A minibinder against a MerR family transcriptional regulator

The surface covered by the binder was a long, mostly helical stretch of a MerR family transcriptional regulator from Gammaproteobacteria, where leucines and other nonpolar side chains lay among glutamates and arginines. The binder, 78 residues long, set two helices against it. None of these binders was made or tested, so every structure and outcome here is a prediction.

The target sequence was: MDRLLSLSQAARIVGVPRRLLQQHIQEGRIDAFEGHIRVSELRKAYPEADSERSGMVEKVNRIREAAVFKATRDCRPNVDHLATELQRARVEVARLQDELHSYRTLAAETEERLLTLQEQCDARQAMMLGTLVGWFMNQLKLREPS

The starting binder was: SMSEEQRRRAEEAKSFFRKAIESLKREIAASGGKDEPLLSLLRNAEKSYSILREDVARSIPVLPALVKEFKRVFSLFA

Here is the predicted structure of the unmutated complex.
Amino acid sequence: MDRLLSLSQAARIVGVPRRLLQQHIQEGRIDAFEGHIRVSELRKAYPEADSERSGMVEKVNRIREAAVFKATRDCRPNVDHLATELQRARVEVARLQDELHSYRTLAAETEERLLTLQEQCDARQAMMLGTLVGWFMNQLKLREPS
Amino acid sequence: SMSEEQRRRAEEAKSFFRKAIESLKREIAASGGKDEPLLSLLRNAEKSYSILREDVARSIPVLPALVKEFKRVFSLFA
């Protein structure tokens, strides 16, 4: 879903002064609704902020989650402990996701290189490589997560 | 190996999230079901649990098998 951000949250995420962000809204460069900006509009206006390792959507989620953790922690100590443990576990899931992403990228690059190599081989080598490439491509298709 | 360690980490995280989600549901019930901070924590925990089950855990067994088969195929050309 496309989340709504306050001007302060949006300025913090993209690393610009709030005043500059307000100026861009007044100039019509960014579409705002009742003092809030959709994440999709912020991504259009500041694409460099989305090119970092942690994209703009992930930064928005971290800020919102941190605010929830803080509020819960301050009010109820038992819930505060659980919120802290949950945050650590969520970081661990993100780390696992990042670690496995590089393997999926490598598999895609390997497929591309195998196809290129097949084009450079003689007929016998290309036939043998074609069988293996076909198997490899089928395995990637069957195992695609989404 | 790296793949086996990642599998262990994923299983440990799955066990933690199952227990944490059940604890959150009990706390929400005890507070009358309208505590928005607790409801937000539960939604976030269930989202992370879903990612872990569907994306991460399914990917872990696939990658070692692909690496092993790639090494076998490459050795045929060496």
């Amino acid at each position: 879903m496309d989340r709504l951000l306050s001007l302060s949250q949006a300025a913090r995420i993209v690393g610009v002064p709030r005043r500059l962000l307000q100026q861009h809204i007044q100039e019509g460069r960014i579409d705002a609704f009742e003092g809030h900006i959709r994440v999709s509009e912020l991504r259009k206006a500041y694409p460099e902020a989305d090119s970092e390792r942690s994209g703009m959507v992930e930064k928005v989620n971290r800020i919102r989650e941190a605010a929830v953790f803080k509020a819960t922690r301050d009010c109820r100590p038992n819930v505060d402990h659980l919120a802290t443990e949950l945050q650590r576990a969520r970081v661990e899931v993100a780390r696992l996701q990042d670690e496995l992403h590089s393997y999926r990228t490598l598999a895609a690059e390997t497929e591309e290189r195998l196809l290129t190599l097949q084009e450079q081989c003689d007929a016998r080598q290309a036939m043998m490589l074609g069988t293996l490439v076909g198997w490899f491509m089928n395995q990637l298709k069957l195992r695609e997560p989404s | 190996s790296m793949s086996e360690e990642q599998r262990r980490r994923a299983e440990e995280a799955k066990s933690f999230f199952r227990k944490a989600i059940e604890s959150l549901k009990r706390e929400i019930a005890a507070s009358g079901g309208k505590d928005e901070p607790l409801l937000s924590l539960l939604r976030n925990a269930e989202k992370s649990y879903s990612i872990l089950r569907e994306d991460v855990a399914r990917s872990i067994p696939v990658l070692p098998a692909l690496v092993k088969e790639f090494k076998r195929v490459f050795s045929l050309f060496a």

All mutations were in the binder, and each variant was built on the best design so far and compared with it.

1. When Phe70→Met was applied, binding was predicted to strengthen greatly. The phenylalanine, on the binder's second helix, had only grazed target Thr110. Methionine nestled among target Ala107, Thr110, Glu111, Leu114, Phe136 and Leu140, and binder Val67 gained contact with target Leu106 and Ala107. A flexible, unbranched chain probably fitted this largely nonpolar recess better than a rigid ring. The mutation was carried forward.

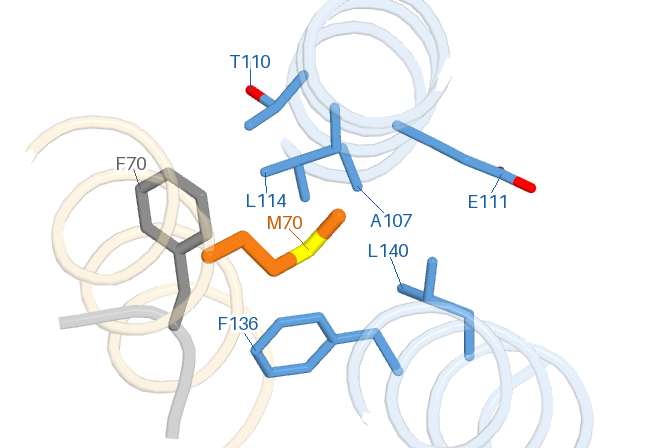
Phe70→Met, with the old side chain in gray, the new one in orange, and target Ala107, Thr110, Glu111, Leu114, Phe136 and Leu140 in blue. Throughout, dashed lines are the polar contacts of just the one model drawn; only those that persist from model to model count as bonds in the text.

2. Val62→Asp + Leu66→Ile, set against the best design so far, came out far worse in the prediction. On the second helix, Asp62 kept valine's contact with target Arg143 and added a salt bridge. Ile66 held on to target Phe136 and Gln139 and reached Arg143, but lost leucine's contacts with Trp135 and Leu140. The lost nonpolar packing may have outweighed the new charge pair, though neither mutation was tried alone.

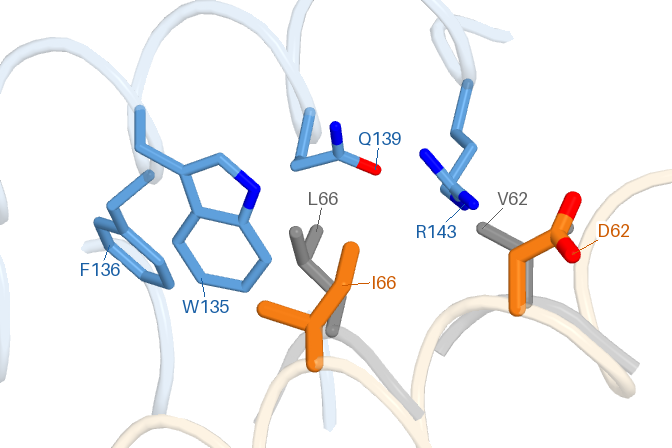
Val62→Asp + Leu66→Ile near target Trp135, Phe136, Gln139 and Arg143, with the old binder overlaid on the new pose.

3. Ser3→Thr was assessed, and the binder was expected to perform about like the best design so far. Neither side chain, at the start of the first helix, made lasting contact with the target, so an extra methyl group presumably had little to act on. Serine stayed.

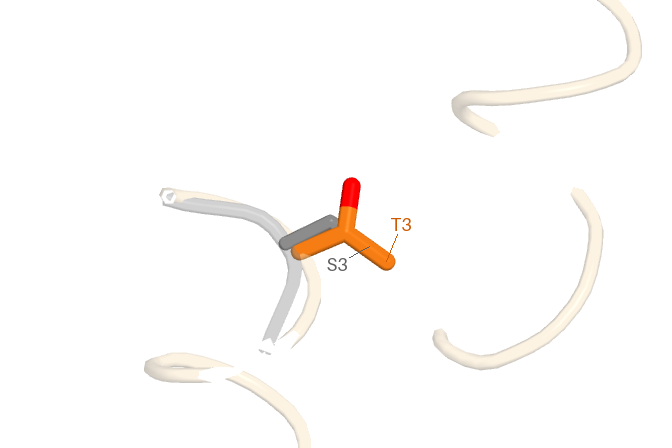
Ser3→Thr, with the old binder overlaid on the new pose and no target residue close enough to draw.

4. With Met70→Tyr in place, binding was predicted to weaken sharply. Tyrosine still touched target Thr110 and Phe136 but gave up Ala107, Glu111, Leu114 and Leu140, while binder Phe74 lost target Leu117. Like the original phenylalanine, it seemed too broad or too stiff to go where methionine went.

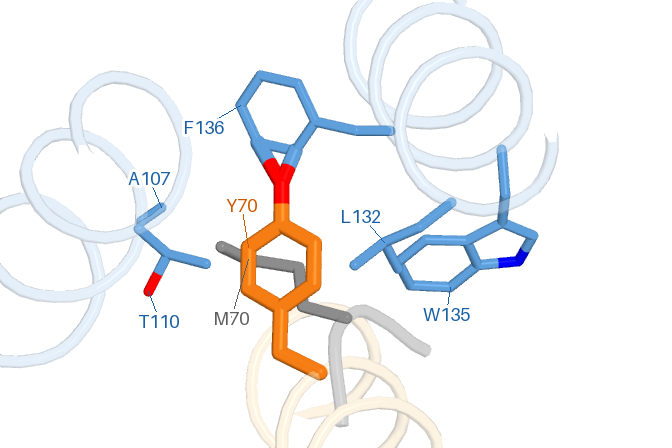
Met70→Tyr near target Ala107, Thr110, Leu132, Trp135 and Phe136, with the old binder overlaid on the new pose.

5. For Pro64→Glu versus the best design so far, the computed result was far worse. Proline, in the second helix, had rested against target Tyr103, whereas glutamate found no steady partner. Nearby, binder Leu63, Leu66 and Val67 lost target Arg104, Gln139 and Leu106, respectively. Proline's ring may have supplied both a nonpolar surface and a local backbone shape that positioned its neighbors.

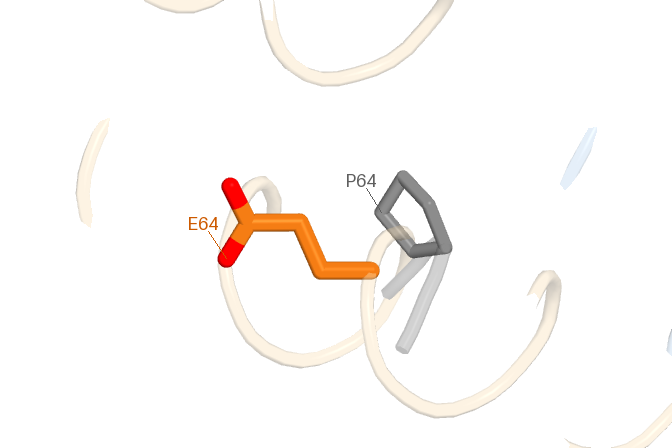
Pro64→Glu, with the old binder overlaid on the new pose and no target residue within drawing range.

6. Val62→Tyr + Val73→Pro was evaluated, and the binder was predicted to fall far short of the best design so far. Val62 had lain against target Arg143, and Val73 against target Leu132 and Phe136. The variant could not be placed reliably, so its contacts were unknown. Proline lacks a backbone hydrogen-bond donor and may have disturbed this part of the second helix, but the bulky tyrosine could also have contributed.

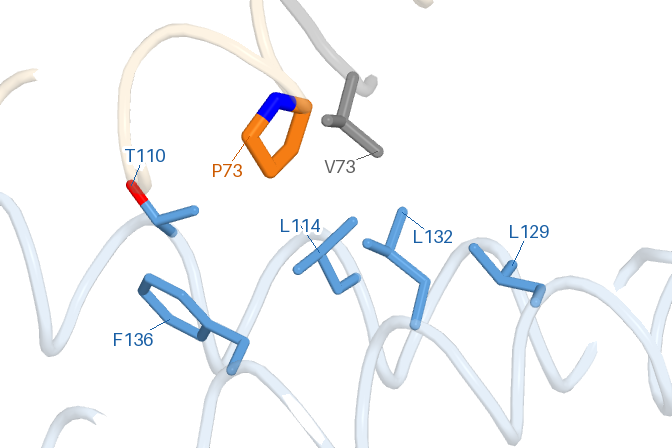
Val73→Pro with target Thr110, Leu114, Leu129, Leu132 and Phe136.

7. When Ala20→Leu was introduced, the hold on the target was expected to weaken. Leucine, on the first helix, kept alanine's contact with target Leu86 and added Leu82. However, binder Phe16 lost target Leu86, and binder Phe17 and Asn44 lost target Arg90. The larger side chain apparently made room for itself at its neighbors' expense.

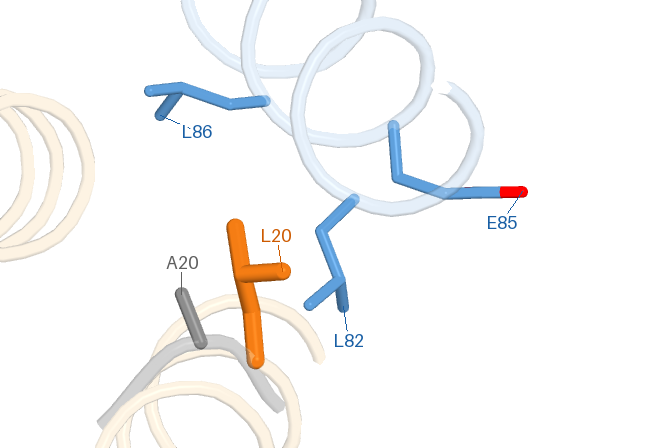
Ala20→Leu with target Leu82, Glu85 and Leu86.

8. Phe16→Ala, compared with the best design so far, gave a far worse prediction. The ring, on the first helix, had covered target Glu85, Leu86 and Ala89, and with alanine no dependable bound arrangement emerged. A lone methyl group was probably too little to support this patch.

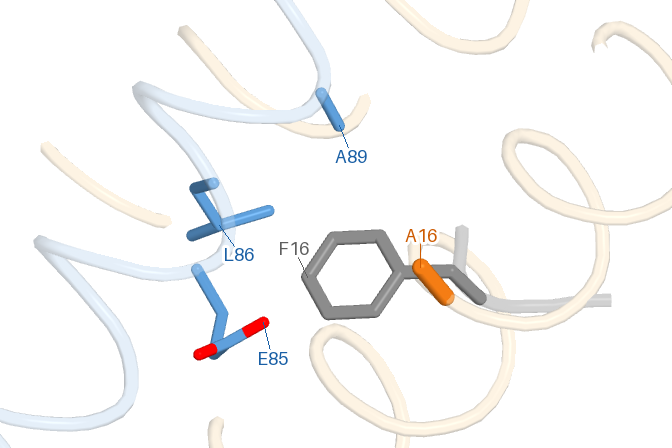
Phe16→Ala with target Glu85, Leu86 and Ala89.

9. Gln6→Glu + Leu41→Gln was assessed, and the modelled binder greatly underperformed the best design so far. Gln6, on the first helix, had hydrogen-bonded to target Glu99 and Tyr103, while Leu41, on the second, had touched target Ala83. The variant's placement was too uncertain to read. A negative charge beside target Glu99, a polar amide at a nonpolar contact, or both could have been responsible.

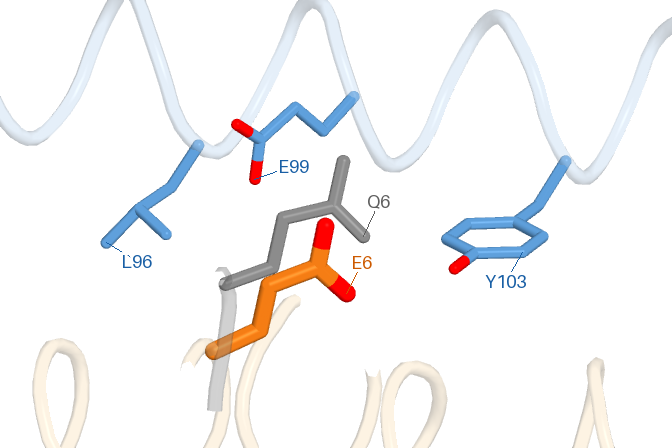
Gln6→Glu with target Leu96, Glu99 and Tyr103.

10. When Asp55→Glu was applied, predicted binding remained about the same. Aspartate, on the second helix, had leaned on target Pro145, and glutamate merely brushed target Gln97, Leu100, Arg104 and Pro145. The charge was preserved, and the position seemed indifferent to the extra length. Aspartate was retained.

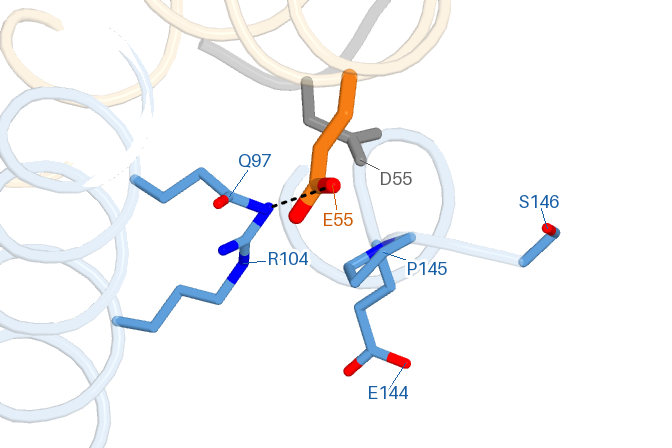
Asp55→Glu with target Gln97, Arg104, Glu144, Pro145 and Ser146.

11. For Phe16→Val + Arg58→Pro against the best design so far, the computed result was better. Valine kept target Glu85 and Ala89 but released Leu86, while position 58, in the second helix, had no steady target contact before or after. Binder Gln6, Arg9 and Ser23 gained packing against target Leu96, Glu92 and Leu82, respectively, although binder Asn44 lost target Arg90, Ser59 its hydrogen bond to target Arg104, and Met70 its contact with target Leu140. Valine may have let the first helix settle closer, or proline may have adjusted the backbone. Their effects were not separated, and both were carried forward.

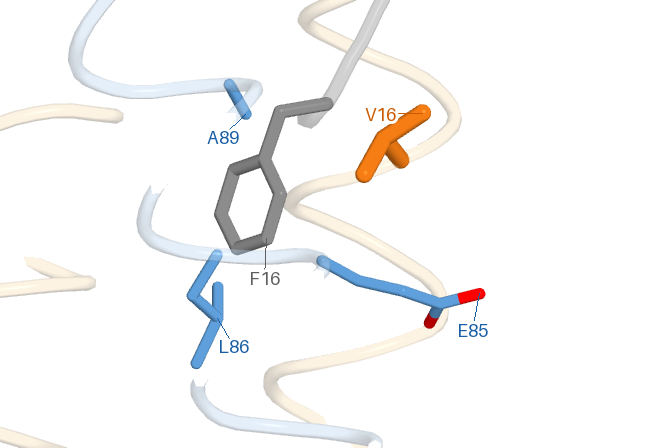
Phe16→Val with target Glu85, Leu86 and Ala89.

12. Arg9→Ile + Leu63→Pro was examined, and the binder was predicted to trail the best design so far by a wide margin. Arg9, on the first helix, had formed salt bridges with target Glu92 and Glu99. Leu63, on the second, had sat against target Leu100, Tyr103 and Arg104. No trustworthy complex emerged, and the lost charge and a possibly distorted helix were both plausible causes.

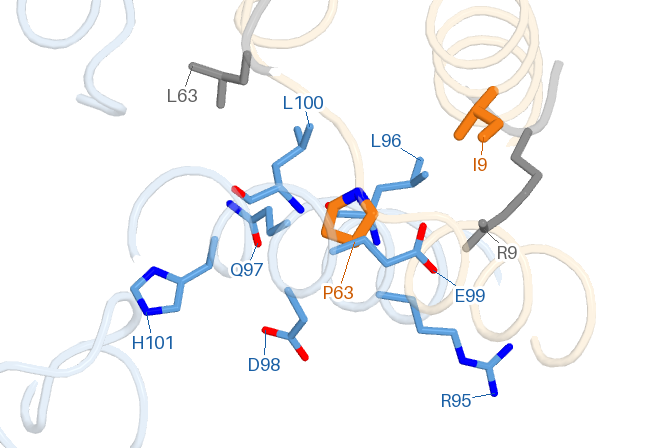
Arg9→Ile + Leu63→Pro near target Arg95 through His101, with the variant overlaid on the earlier design's pose.

13. Once Gln6→Val was made, binding was expected to weaken greatly. Glutamine had packed against target Leu96 and hydrogen-bonded to Glu99, whereas the shorter, nonpolar valine only skimmed them. Farther along, binder Val67 lost target Ala107 and binder Met70 lost target Glu111. Despite some new contacts elsewhere, the result suggested that this position needed glutamine's reach and its amide.

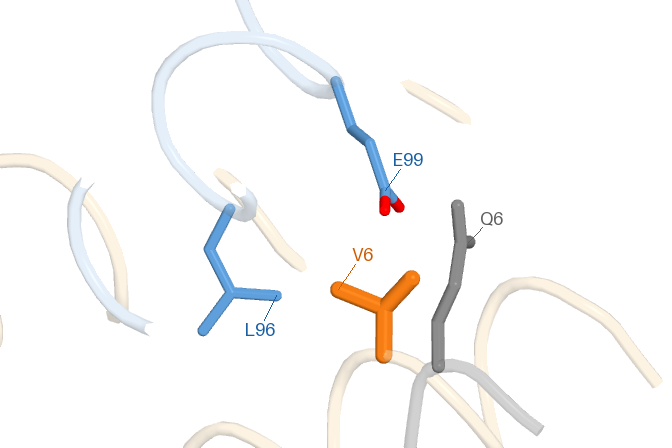
Gln6→Val with target Leu96 and Glu99.

14. Ala20→Gln + Leu63→Asp, weighed against the best design so far, was computed to be far worse. Ala20 had touched target Leu86, and Leu63 target Leu100, Tyr103 and Arg104, but the variant had no reliable position on the target. Glutamine may have crowded position 20, as leucine seemed to, and aspartate would be costly to bury beside target Leu100. Either could have accounted for the loss.

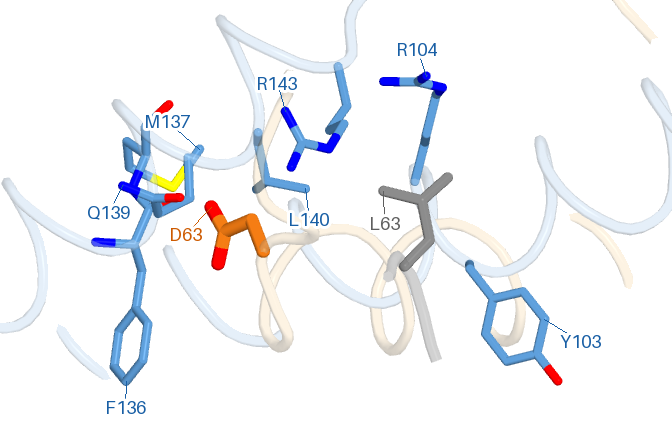
Leu63→Asp near target Tyr103, Arg104, Phe136, Leu140 and Arg143, with the variant overlaid on the earlier design's pose.

15. Met70→Leu was assessed, and the binder was expected to perform far below the best design so far. Leucine met target Trp135 and Phe136 but no longer reached Ala107, Thr110, Glu111 or Leu114. Because the two side chains are similar in size and both nonpolar, shape was the likely explanation: leucine's branched end, like the aromatic rings, seemed unable to follow methionine into the recess.

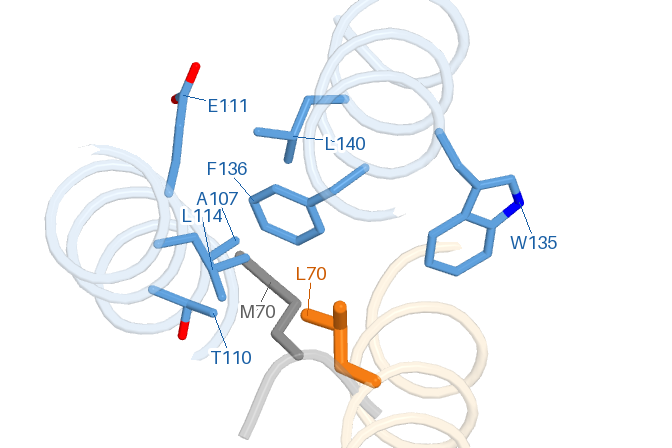
Met70→Leu with target Ala107, Thr110, Glu111, Leu114, Trp135, Phe136 and Leu140.

16. When Ser23→Arg + Asn44→Ile was applied, predicted binding dropped steeply. Arg23, on the first helix, touched target Leu82 just as serine had. On the second helix, Asn44 had scarcely reached target Arg90, whereas isoleucine engaged a different patch, target Glu65, Val68 and Phe69. Meanwhile, binder Phe17 lost target Arg90 and binder Leu38 lost target Val79. The new patch may have competed with the existing fit, though the arginine could not be ruled out.

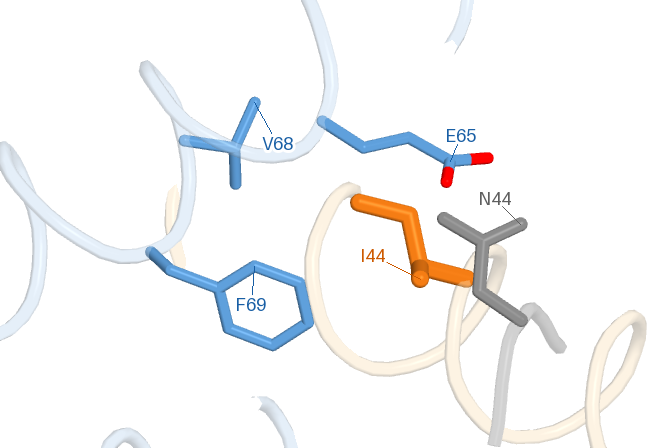
Asn44→Ile with target Glu65, Val68 and Phe69.

17. For Phe17→Ile + Phe77→His versus the best design so far, the prediction was far worse. On the first helix, Ile17 kept target Leu86 and Ala89 but lost Arg90 and Val93. At the end of the second, Phe77 had lain among target Leu117, Gln125, Met128 and Leu129, while the more polar histidine held no lasting contact. Both sites lost nonpolar coverage, and either might have driven the result.

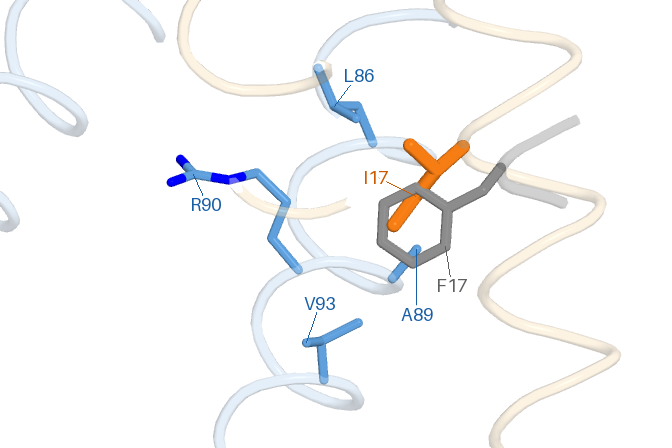
Phe17→Ile with target Leu86, Ala89, Arg90 and Val93.

18. Arg9→His was evaluated, and the modelled binder fell far behind the best design so far. Arginine had lain along target Leu96 while pairing with Glu92 and Glu99. Histidine made no stable contact, and the binder sat differently on the target. Being shorter and mostly uncharged, it probably could not bridge those glutamates.

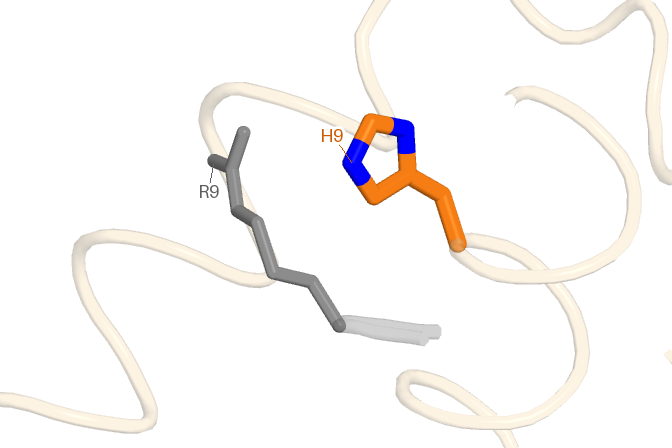
Arg9→His, with the old binder overlaid on the new pose and no target residue near enough to show.

19. With Arg9→Glu + Val16→Leu applied, binding was predicted to weaken greatly. Arginine's salt bridges to target Glu92 and Glu99 disappeared, as did valine's contacts with target Glu85 and Ala89. The binder took a different position, in which neither new residue steadily touched the target. Repulsion between glutamates was a likely cause, but leucine's share remained unknown.

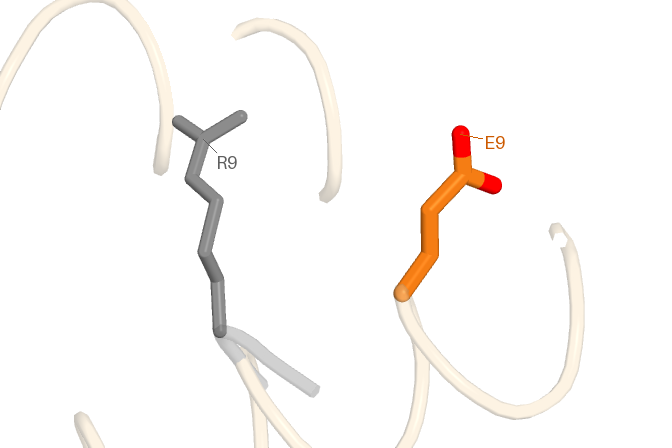
Arg9→Glu, with the old binder overlaid on the new pose and no target residue close enough to draw.

The best design overall was variant 11, which carried Phe16→Val + Arg58→Pro + Phe70→Met. It was predicted to bind far better than the start, and its interface was modelled with confidence.

Its sequence was: SMSEEQRRRAEEAKSVFRKAIESLKREIAASGGKDEPLLSLLRNAEKSYSILREDVAPSIPVLPALVKEMKRVFSLFA

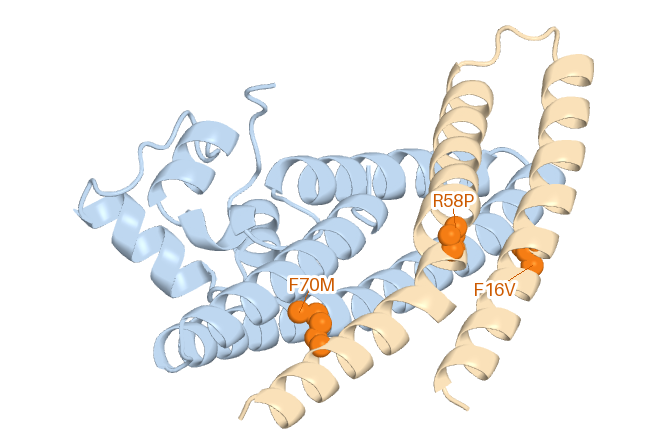
The whole final complex, with the target in pale blue, the binder in pale orange, and side chains that differ from the start as orange spheres.

So what did this target want from a binder? The predictions favored a long nonpolar face with a polar anchor at one end. On the first helix, that anchor was the amide of Gln6 and the long, positive side chain of Arg9, which faced target Glu99 and, in arginine's case, Glu92 as well. Position 20 did best small, while position 16 appeared to need more than alanine, with valine favored in the company of Pro58. On the second helix, the clearest preferences were flexible, unbranched Met70 between target Ala107, Leu114 and Phe136, and Pro64 against target Tyr103. Binder Phe17, Leu41, Leu63, Leu66, Val73 and Phe77 extended the nonpolar face, although each was changed only alongside another residue.

The predictions argued against aromatic rings or leucine at position 70, extra bulk at 20, glutamate at 64, and shorter side chains at 6 or 9. Less certainly, they disfavored polar residues in the nonpolar face and prolines at 63 or 73. Conservative changes at 3 and 55 made little predicted difference, and a new contact was no guarantee of improvement when established packing was lost along with it.